The target was 3-oxoacyl-ACP synthase from Fluviicola.

Target sequence: MDKRTLFQLLTAGISEKITSLQADIADLQKGMTEDSKSSAGDKFETAREMAQQELVKLSKQLNEQHRLKSLLANQPIEHTLQVQPGSLVQTNKGLFLIGIPIGNNFFEGKKLTGIGLGAPLGQLLLHKKKADQVFFNNQQFIIEEIY

Starting minibinder sequence: NDPNLTLPEAFQLWLRKAQTLRSVIREARTSTGLSEPEKARLVQAAKEQLDEARRRFFRIARQ

Folding the sequences together gives this model.
């Protein structure tokens, strides 16, 4: 398992999302300044409110992507004996990236789930070692490998 | 070009065209079956559709 390549791919995906969000925000702002030069019209204030609400939504999404990119960049690559933030943990129930809440992804044909430290499973796995087990949602998770 | 489009519908169309443009750019970036000029034409067509949807939204707003 090449953890460095995984982090590079995840970072590239986040960067692409950031670029897309920035373009969408710029397009909304262009509409607000160029395509709505006149304040005339019965629906103009409603249209401006709709665009502004979307800008707020996209800005929040952009801030989250910046946070995830920074979080991923600050993770160590080196494997450890104990699960810690940044650990790539193979269990009998799946492959988990601990401390990076990116959800479901695929790497080298395997499903990967990024879970945050605020999630119950993340908390249960933290500090565990190879061969340790945890119980979550009436299911047994056995740590098979920590990369 | 639908004269019956409501303001909320025009806004959703604008957002869908933005999504389409992002999808076309991603597909063009990863595609191995299209030439660079073909990729550029698809991206440009999606950009033009986005621009038109945005302008339509604000035209409806001014009515």
């Amino acid at each position: 398992m090449d953890k460095r390549t995984l982090f590079q791919l995840l970072t590239a995906g986040i960067s692409e999302k950031i670029t897309s969000l920035q373009a969408d925000i710029a397009d909304l702002q262009k509409g607000m300044t160029e395509d709505s030069k006149s304040s005339a019209g019965d629906k103009f204030e409603t249209a401006r409110e709709m665009a502004q609400q979307e800008l707020v939504k996209l800005s929040k999404q952009l801030n989250e992507q910046h946070r995830l990119k920074s979080l991923l960049a600050n993770q160590p690559i080196e494997h450890t004996l104990q699960v810690q933030p940044g650990s790539l943990v193979q269990t009998n129930k799946g492959l988990f990236l601990i401390g990076i809440p990116i959800g479901n992804n695929f790497f080298e044909g395997k499903k990967l789930t990024g879970i945050g430290l605020g999630a119950p499973l993340g908390q249960l796995l933290l500090h565990k070692k190879k061969a340790d087990q945890v119980f979550f949602n009436n299911q047994q998770f056995i740590i098979e490998e920590i990369y | 070009n639908d004269p019956n489009l409501t303001l909320p519908e025009a806004f959703q169309l604008w957002l869908r065209k933005a999504q389409t443009l992002r999808s076309v750019i991603r597909e063009a970036r990863t595609s191995t079956g299209l030439s660079e000029p073909e990729k550029a034409r698809l991206v440009q067509a999606a950009k033009e559709q986005l621009d038109e949807a945005r302008r339509r939204f604000f035209r409806i707003a001014r009515q």

All structures and effects on binding described here were computed predictions, presumably reasonable guesses, and none was measured.

The first design was Phe58Ala, on the binder's second helix, where the phenylalanine packed against target Gly31, Asp35 and Ser36. Its predicted affinity was lower than that of the parent, the best design so far. Alanine only grazed Asp35, and binder Arg54 traded its salt bridge with target Asp35 for one with Glu34. A methyl group was probably too small to cover this patch.

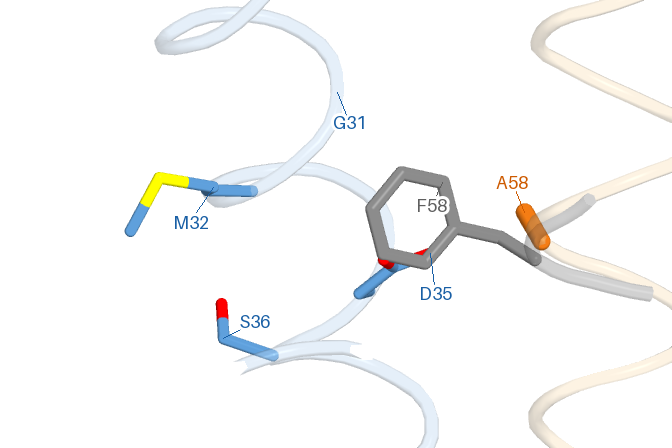
Phe58Ala near target Gly31, Met32, Asp35 and Ser36, with the old side chain in gray, the new one in orange and target residues in blue. In every panel, a dashed line is a polar contact in that particular model; the discussion ignores those that don't recur across predictions.

Leu7Phe + Phe11Tyr changed the first helix, where Leu7 touched target Lys43, Thr46, Ala47 and Met50, and Phe11 touched target Met50, Ala51 and Glu54. Next to the parent, this design was predicted to bind far worse. Phe7 kept the leucine's partners, but Tyr11 retained only Met50, which binder Pro8 no longer reached. Extra bulk or the added hydroxyl may have disturbed a close fit, though the two effects could not be separated.

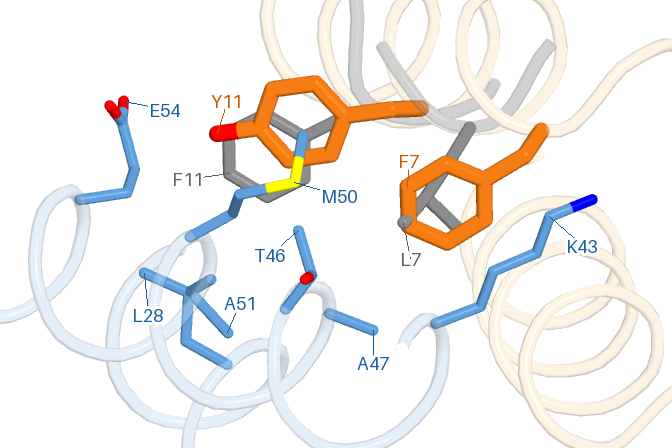
Leu7Phe + Phe11Tyr beside target Leu28, Lys43, Thr46, Ala47, Met50, Ala51 and Glu54.

Ala61Pro replaced a residue near the end of the second helix that made backbone-to-backbone hydrogen bonds with target Lys43 and Phe44. For this design, predicted binding was much lower. The binder shifted, both bonds disappeared, and the proline merely brushed target Ser38. Proline has no amide hydrogen and distorts helices, so it probably spoiled the backbone geometry needed here.

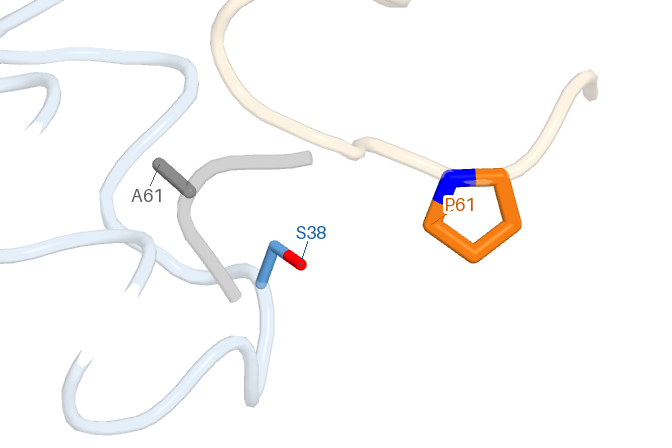
Ala61Pro near target Ser38, with the old binder laid onto the new pose.

Arg29Tyr altered a first-helix residue that formed a salt bridge with target Glu16. The predicted outcome was essentially no change in affinity, and the parent was kept. Tyrosine found no steady partner on the target. The bridge therefore seemed dispensable, perhaps because binder Arg26 also paired with Glu16.

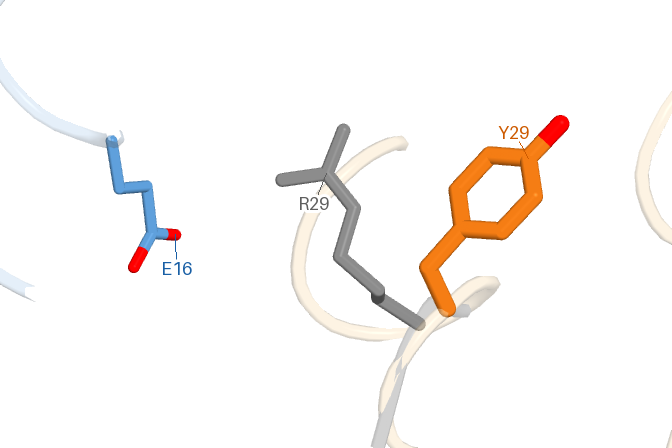
Arg29Tyr beside target Glu16.

Phe58Ile + Arg62Asn replaced the ring lying on target Gly31, Asp35 and Ser36, along with an arginine hydrogen-bonded to the Asp35 backbone. The model indicated a weaker interface. Ile58 packed only on Asp35, while Asn62 lost the hydrogen bond and made glancing contact with target Asp35, Ser38 and Phe44. As with alanine, reduced coverage at 58 was a plausible cause, although the shorter residue at 62 may have contributed.

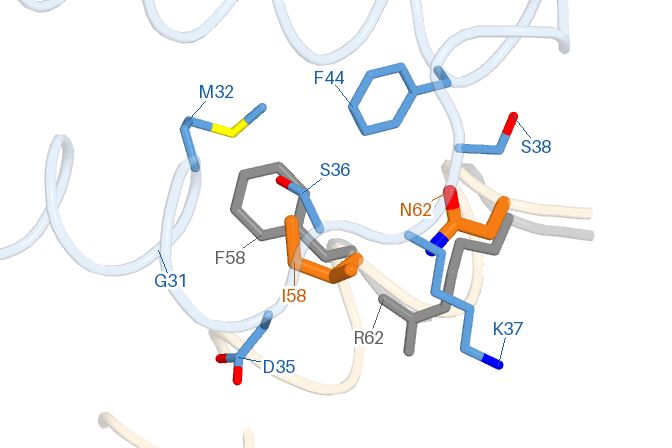
Phe58Ile + Arg62Asn among target Gly31, Met32, Asp35, Ser36, Lys37, Ser38 and Phe44.

Arg26Met + Phe57Leu changed both helices: Arg26 formed a salt bridge with target Glu16, and Phe57 rested on target Ala47 and Met50. Predicted affinity fell far below the parent's. The binder could not be placed reliably, so there were no new contacts to interpret. Losing the ring over a nonpolar patch, losing the charge, or both could have been responsible.

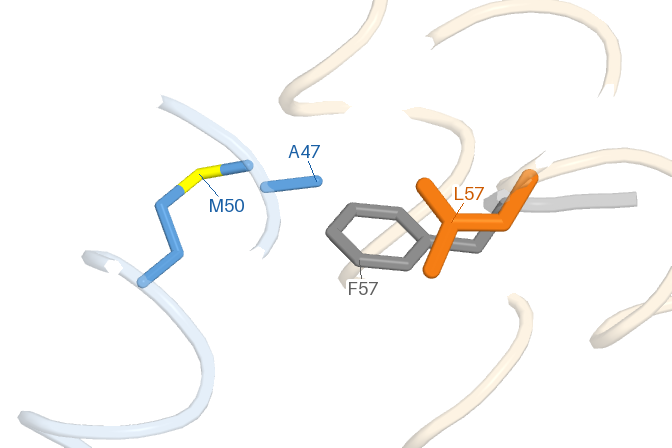
The Phe57Leu substitution beside target Ala47 and Met50.

Phe11Leu changed only the ring that packed on target Met50, Ala51 and Glu54. Compared with the parent, it was expected to bind much worse. Leucine kept Met50 and Glu54 but missed Ala51. Other contacts rearranged: binder Gln19 gained a hydrogen bond to target Asp24, while binder Trp14 and Leu50 stopped packing on target Asp27. Hydrophobicity alone was evidently insufficient, and phenylalanine's flat shape may have helped seat the helix.

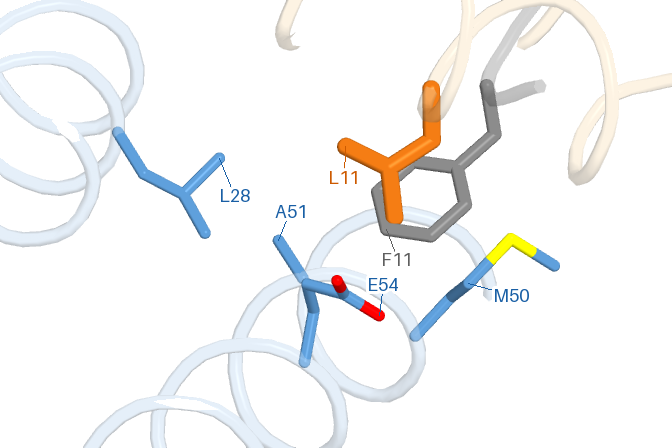
Phe11Leu beside target Leu28, Met50, Ala51 and Glu54.

Phe11Trp + Arg62Met replaced the same ring, together with the arginine bonded to the target's Asp35 backbone. Predicted binding was far lower. Trp11 kept all three of phenylalanine's partners, but binder Pro8 came off target Met50, and Met62 only skimmed target Asp35 and Ser38. The Pro8 contact had also vanished in the design carrying Tyr11, hinting that larger rings fitted poorly, but the missing hydrogen bond could also have mattered.

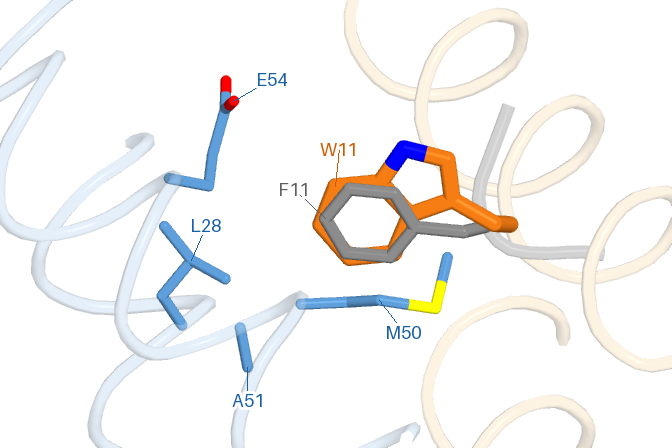
The Phe11Trp substitution beside target Leu28, Met50, Ala51 and Glu54.

Trp14His + Arg26Asn altered two first-helix residues. Trp14 hydrogen-bonded to target Asp27 and packed on Asp27 and Leu28, while Arg26 paired with target Glu16. The prediction was a large loss of affinity. His14 kept the hydrogen bond but none of the packing, and Asn26 reduced the salt bridge to a hydrogen bond. Binder Leu50 and Phe57 also lost packing contacts. Histidine may have been too small and polar to cover Leu28, though the lost charge at 26 was another possible cause.

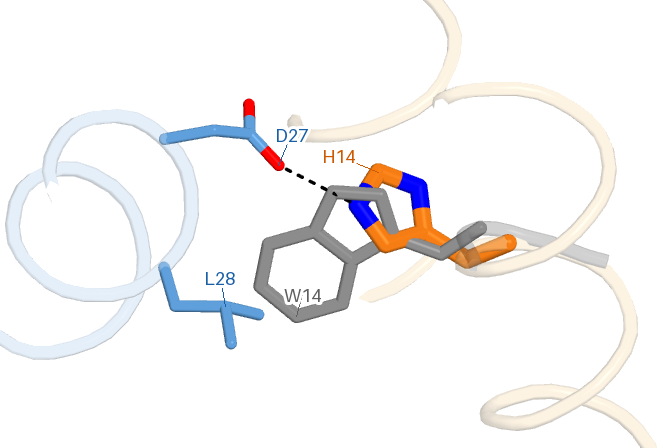
The Trp14His substitution beside target Asp27 and Leu28.

Leu7Gln + Leu15Val replaced two first-helix leucines, the first touching target Lys43, Thr46, Ala47 and Met50 and the second target Glu54. According to the model, the interface was greatly weakened, and no dependable binding arrangement emerged. Polar glutamine may have suited the largely nonpolar patch badly, while valine is shorter than leucine and less favorable in a helix. Neither was tested alone.

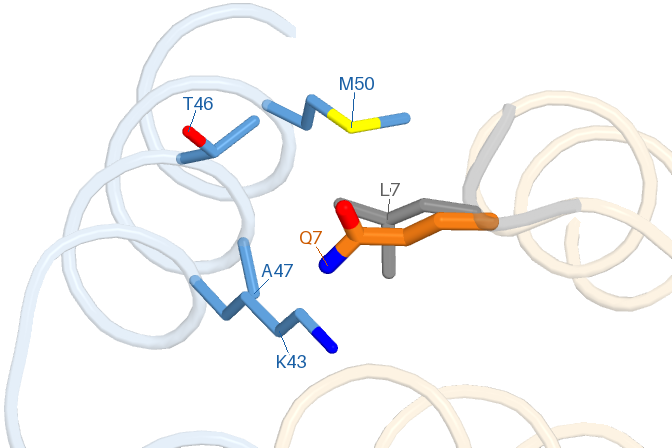
The Leu7Gln substitution beside target Lys43, Thr46, Ala47 and Met50.

Arg54Asp reversed the charge of a second-helix residue that formed salt bridges with target Asp27 and Asp35 and packed on Gly31 and the like-charged Lys30. Its predicted affinity was far lower than the parent's. The binder's position became uncertain. A carboxylate facing two target aspartates would probably be repelled, besides being too short to reproduce the packing.

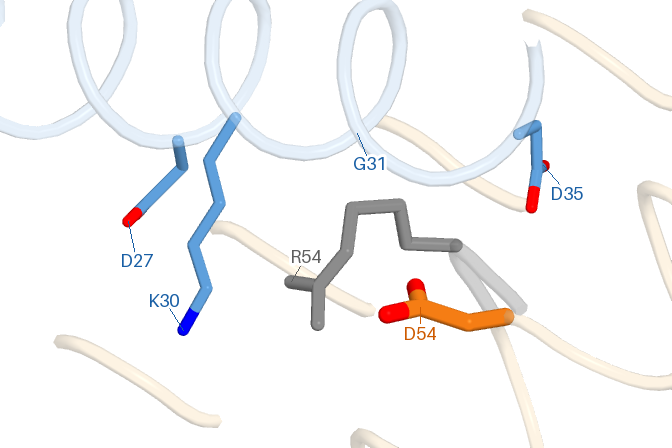
Arg54Asp beside target Asp27, Lys30, Gly31 and Asp35.

Arg54Tyr put a neutral ring in place of the same arginine bridging target Asp27 and Asp35. Next to the parent, it was predicted to bind far worse, again without a trustworthy placement. Since tyrosine added no negative charge, repulsion could not explain both results. The site more likely needed arginine's positive charge and flexible reach.

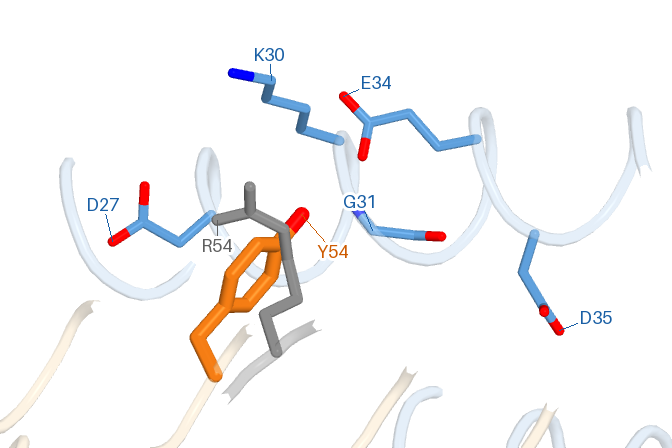
Arg54Tyr beside target Asp27, Lys30, Gly31, Glu34 and Asp35.

Ala61Tyr returned to the alanine whose backbone bonded to target Lys43 and Phe44. For this design, computed binding was much lower, and the model settled on no credible complex. Backbone hydrogen bonds require the chains to approach closely, and a large ring probably prevented that.

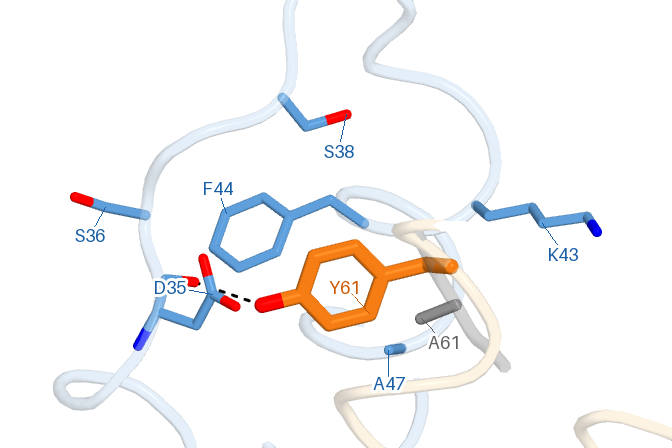
Ala61Tyr among target Asp35, Ser36, Ser38, Lys43, Phe44 and Ala47.

Ala61Phe placed a ring without the hydroxyl at that same contact with target Lys43 and Phe44. The predicted outcome was a large loss of affinity, with the binding geometry again unresolved. This pointed to bulk rather than polarity. Together with proline, the two rings suggested that position 61 needed a small residue with an ordinary backbone.

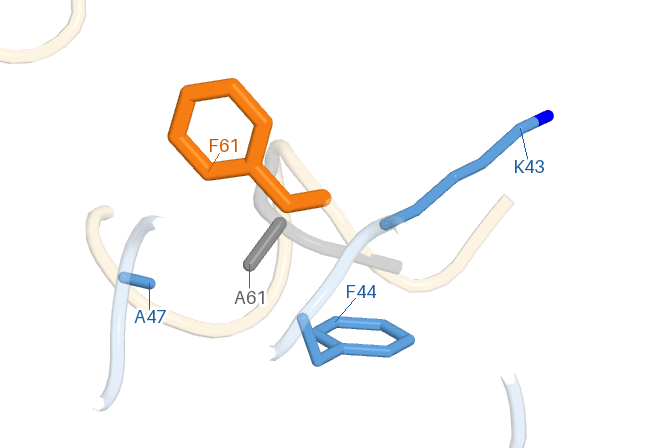
Ala61Phe beside target Lys43, Phe44 and Ala47.

Phe58Trp enlarged the ring that lay on target Gly31, Asp35 and Ser36. The model indicated a stronger interface, and this design became the parent. Tryptophan kept Gly31 and reached target Met32, Phe44, Ala47, Arg48 and Ala51. The indole apparently filled a largely nonpolar recess between two target helices that phenylalanine had only partly occupied, consistent with the predicted losses in the designs carrying alanine or isoleucine here.

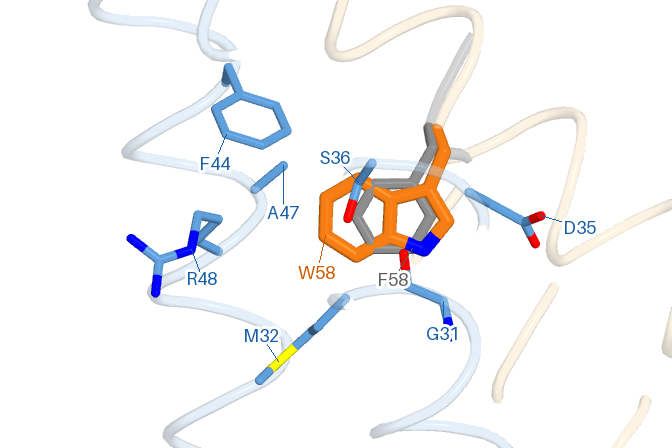
Phe58Trp among target Gly31, Met32, Asp35, Ser36, Phe44, Ala47 and Arg48.

Trp14Tyr + Leu50Arg was added to the Trp58 parent. Both old residues packed on target Asp27, and Trp14 also hydrogen-bonded to it and touched target Leu28. Predicted affinity was higher than the parent's, and both substitutions were carried forward. Tyr14 preserved the hydrogen bond and the Leu28 contact, while Arg50 kept the packing on Asp27 and added a salt bridge. A positive charge plausibly suited that carboxylate better than leucine had, but the gain could not be assigned to either substitution alone.

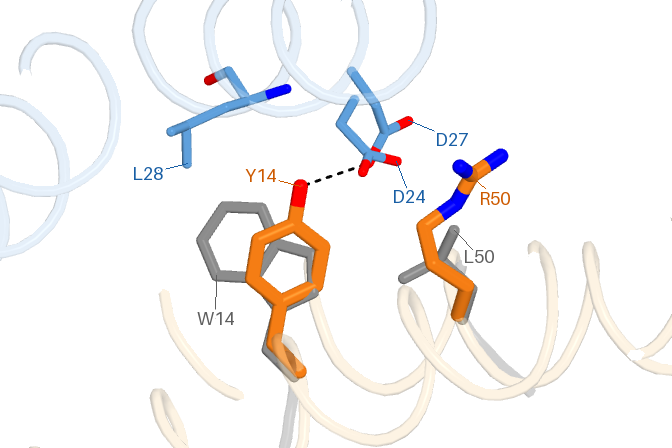
Trp14Tyr + Leu50Arg beside target Asp24, Asp27 and Leu28.

Tyr14Met replaced the new tyrosine, which bonded to target Asp27 and packed on Leu28. Against the parent, this design was predicted to bind worse, so tyrosine stayed. Methionine retained Leu28 but could not donate the hydrogen bond. Binder Phe11 also lost contact with Leu28, and a new salt bridge from binder Arg50 to target Asp24 did not compensate. With histidine having kept only the bond and methionine only the packing, position 14 seemed to need both.

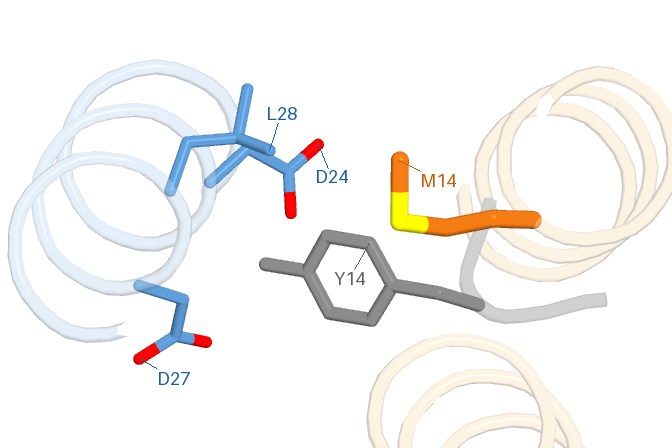
Tyr14Met beside target Asp24, Asp27 and Leu28.

The best design overall carried Trp14Tyr + Leu50Arg + Phe58Trp. It was predicted to bind far better than the starting minibinder, with a confidently modelled interface.

Final sequence: NDPNLTLPEAFQLYLRKAQTLRSVIREARTSTGLSEPEKARLVQAAKEQRDEARRRFWRIARQ

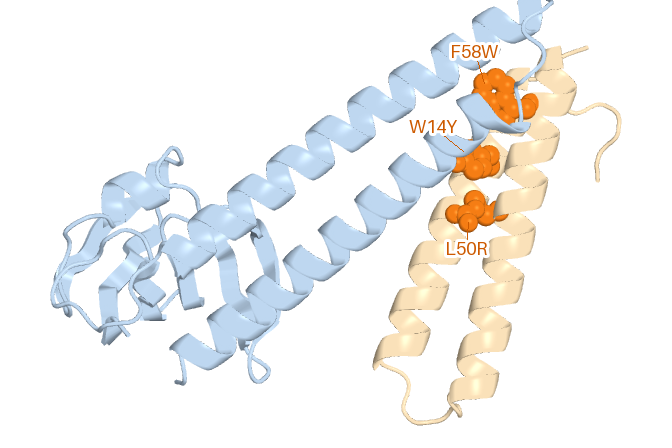
The final complex, with the target in pale blue, the binder in pale orange and the side chains that differ from the start as orange spheres.

The predictions favored a binder that covered the target's nonpolar surface with well-fitted rings. Tryptophan at binder position 58 suited the recess lined by target Gly31, Met32, Phe44, Ala47, Arg48 and Ala51. Phenylalanine was preferred at 11, over target Leu28, Met50, Ala51 and Glu54. Binder Leu7 and Phe57 completed the packing on target Ala47 and Met50, although the evidence for them came only from paired substitutions.

Around target Asp27, the predictions favored positive charge and a hydrogen-bond donor: arginine at binder position 54, probably arginine at 50, and a ring such as tyrosine at 14 that could also cover target Leu28. Binder Arg22 paired with target Asp24 but was never varied, while the bridge from binder Arg29 to target Glu16 appeared optional. Alanine at binder position 61 allowed the backbone to approach target Phe44. The predictions disfavored proline or large rings at 61, an acidic or aromatic replacement at 54, smaller side chains at 11 or 58, and a residue at 14 that offered only packing or only a hydrogen bond.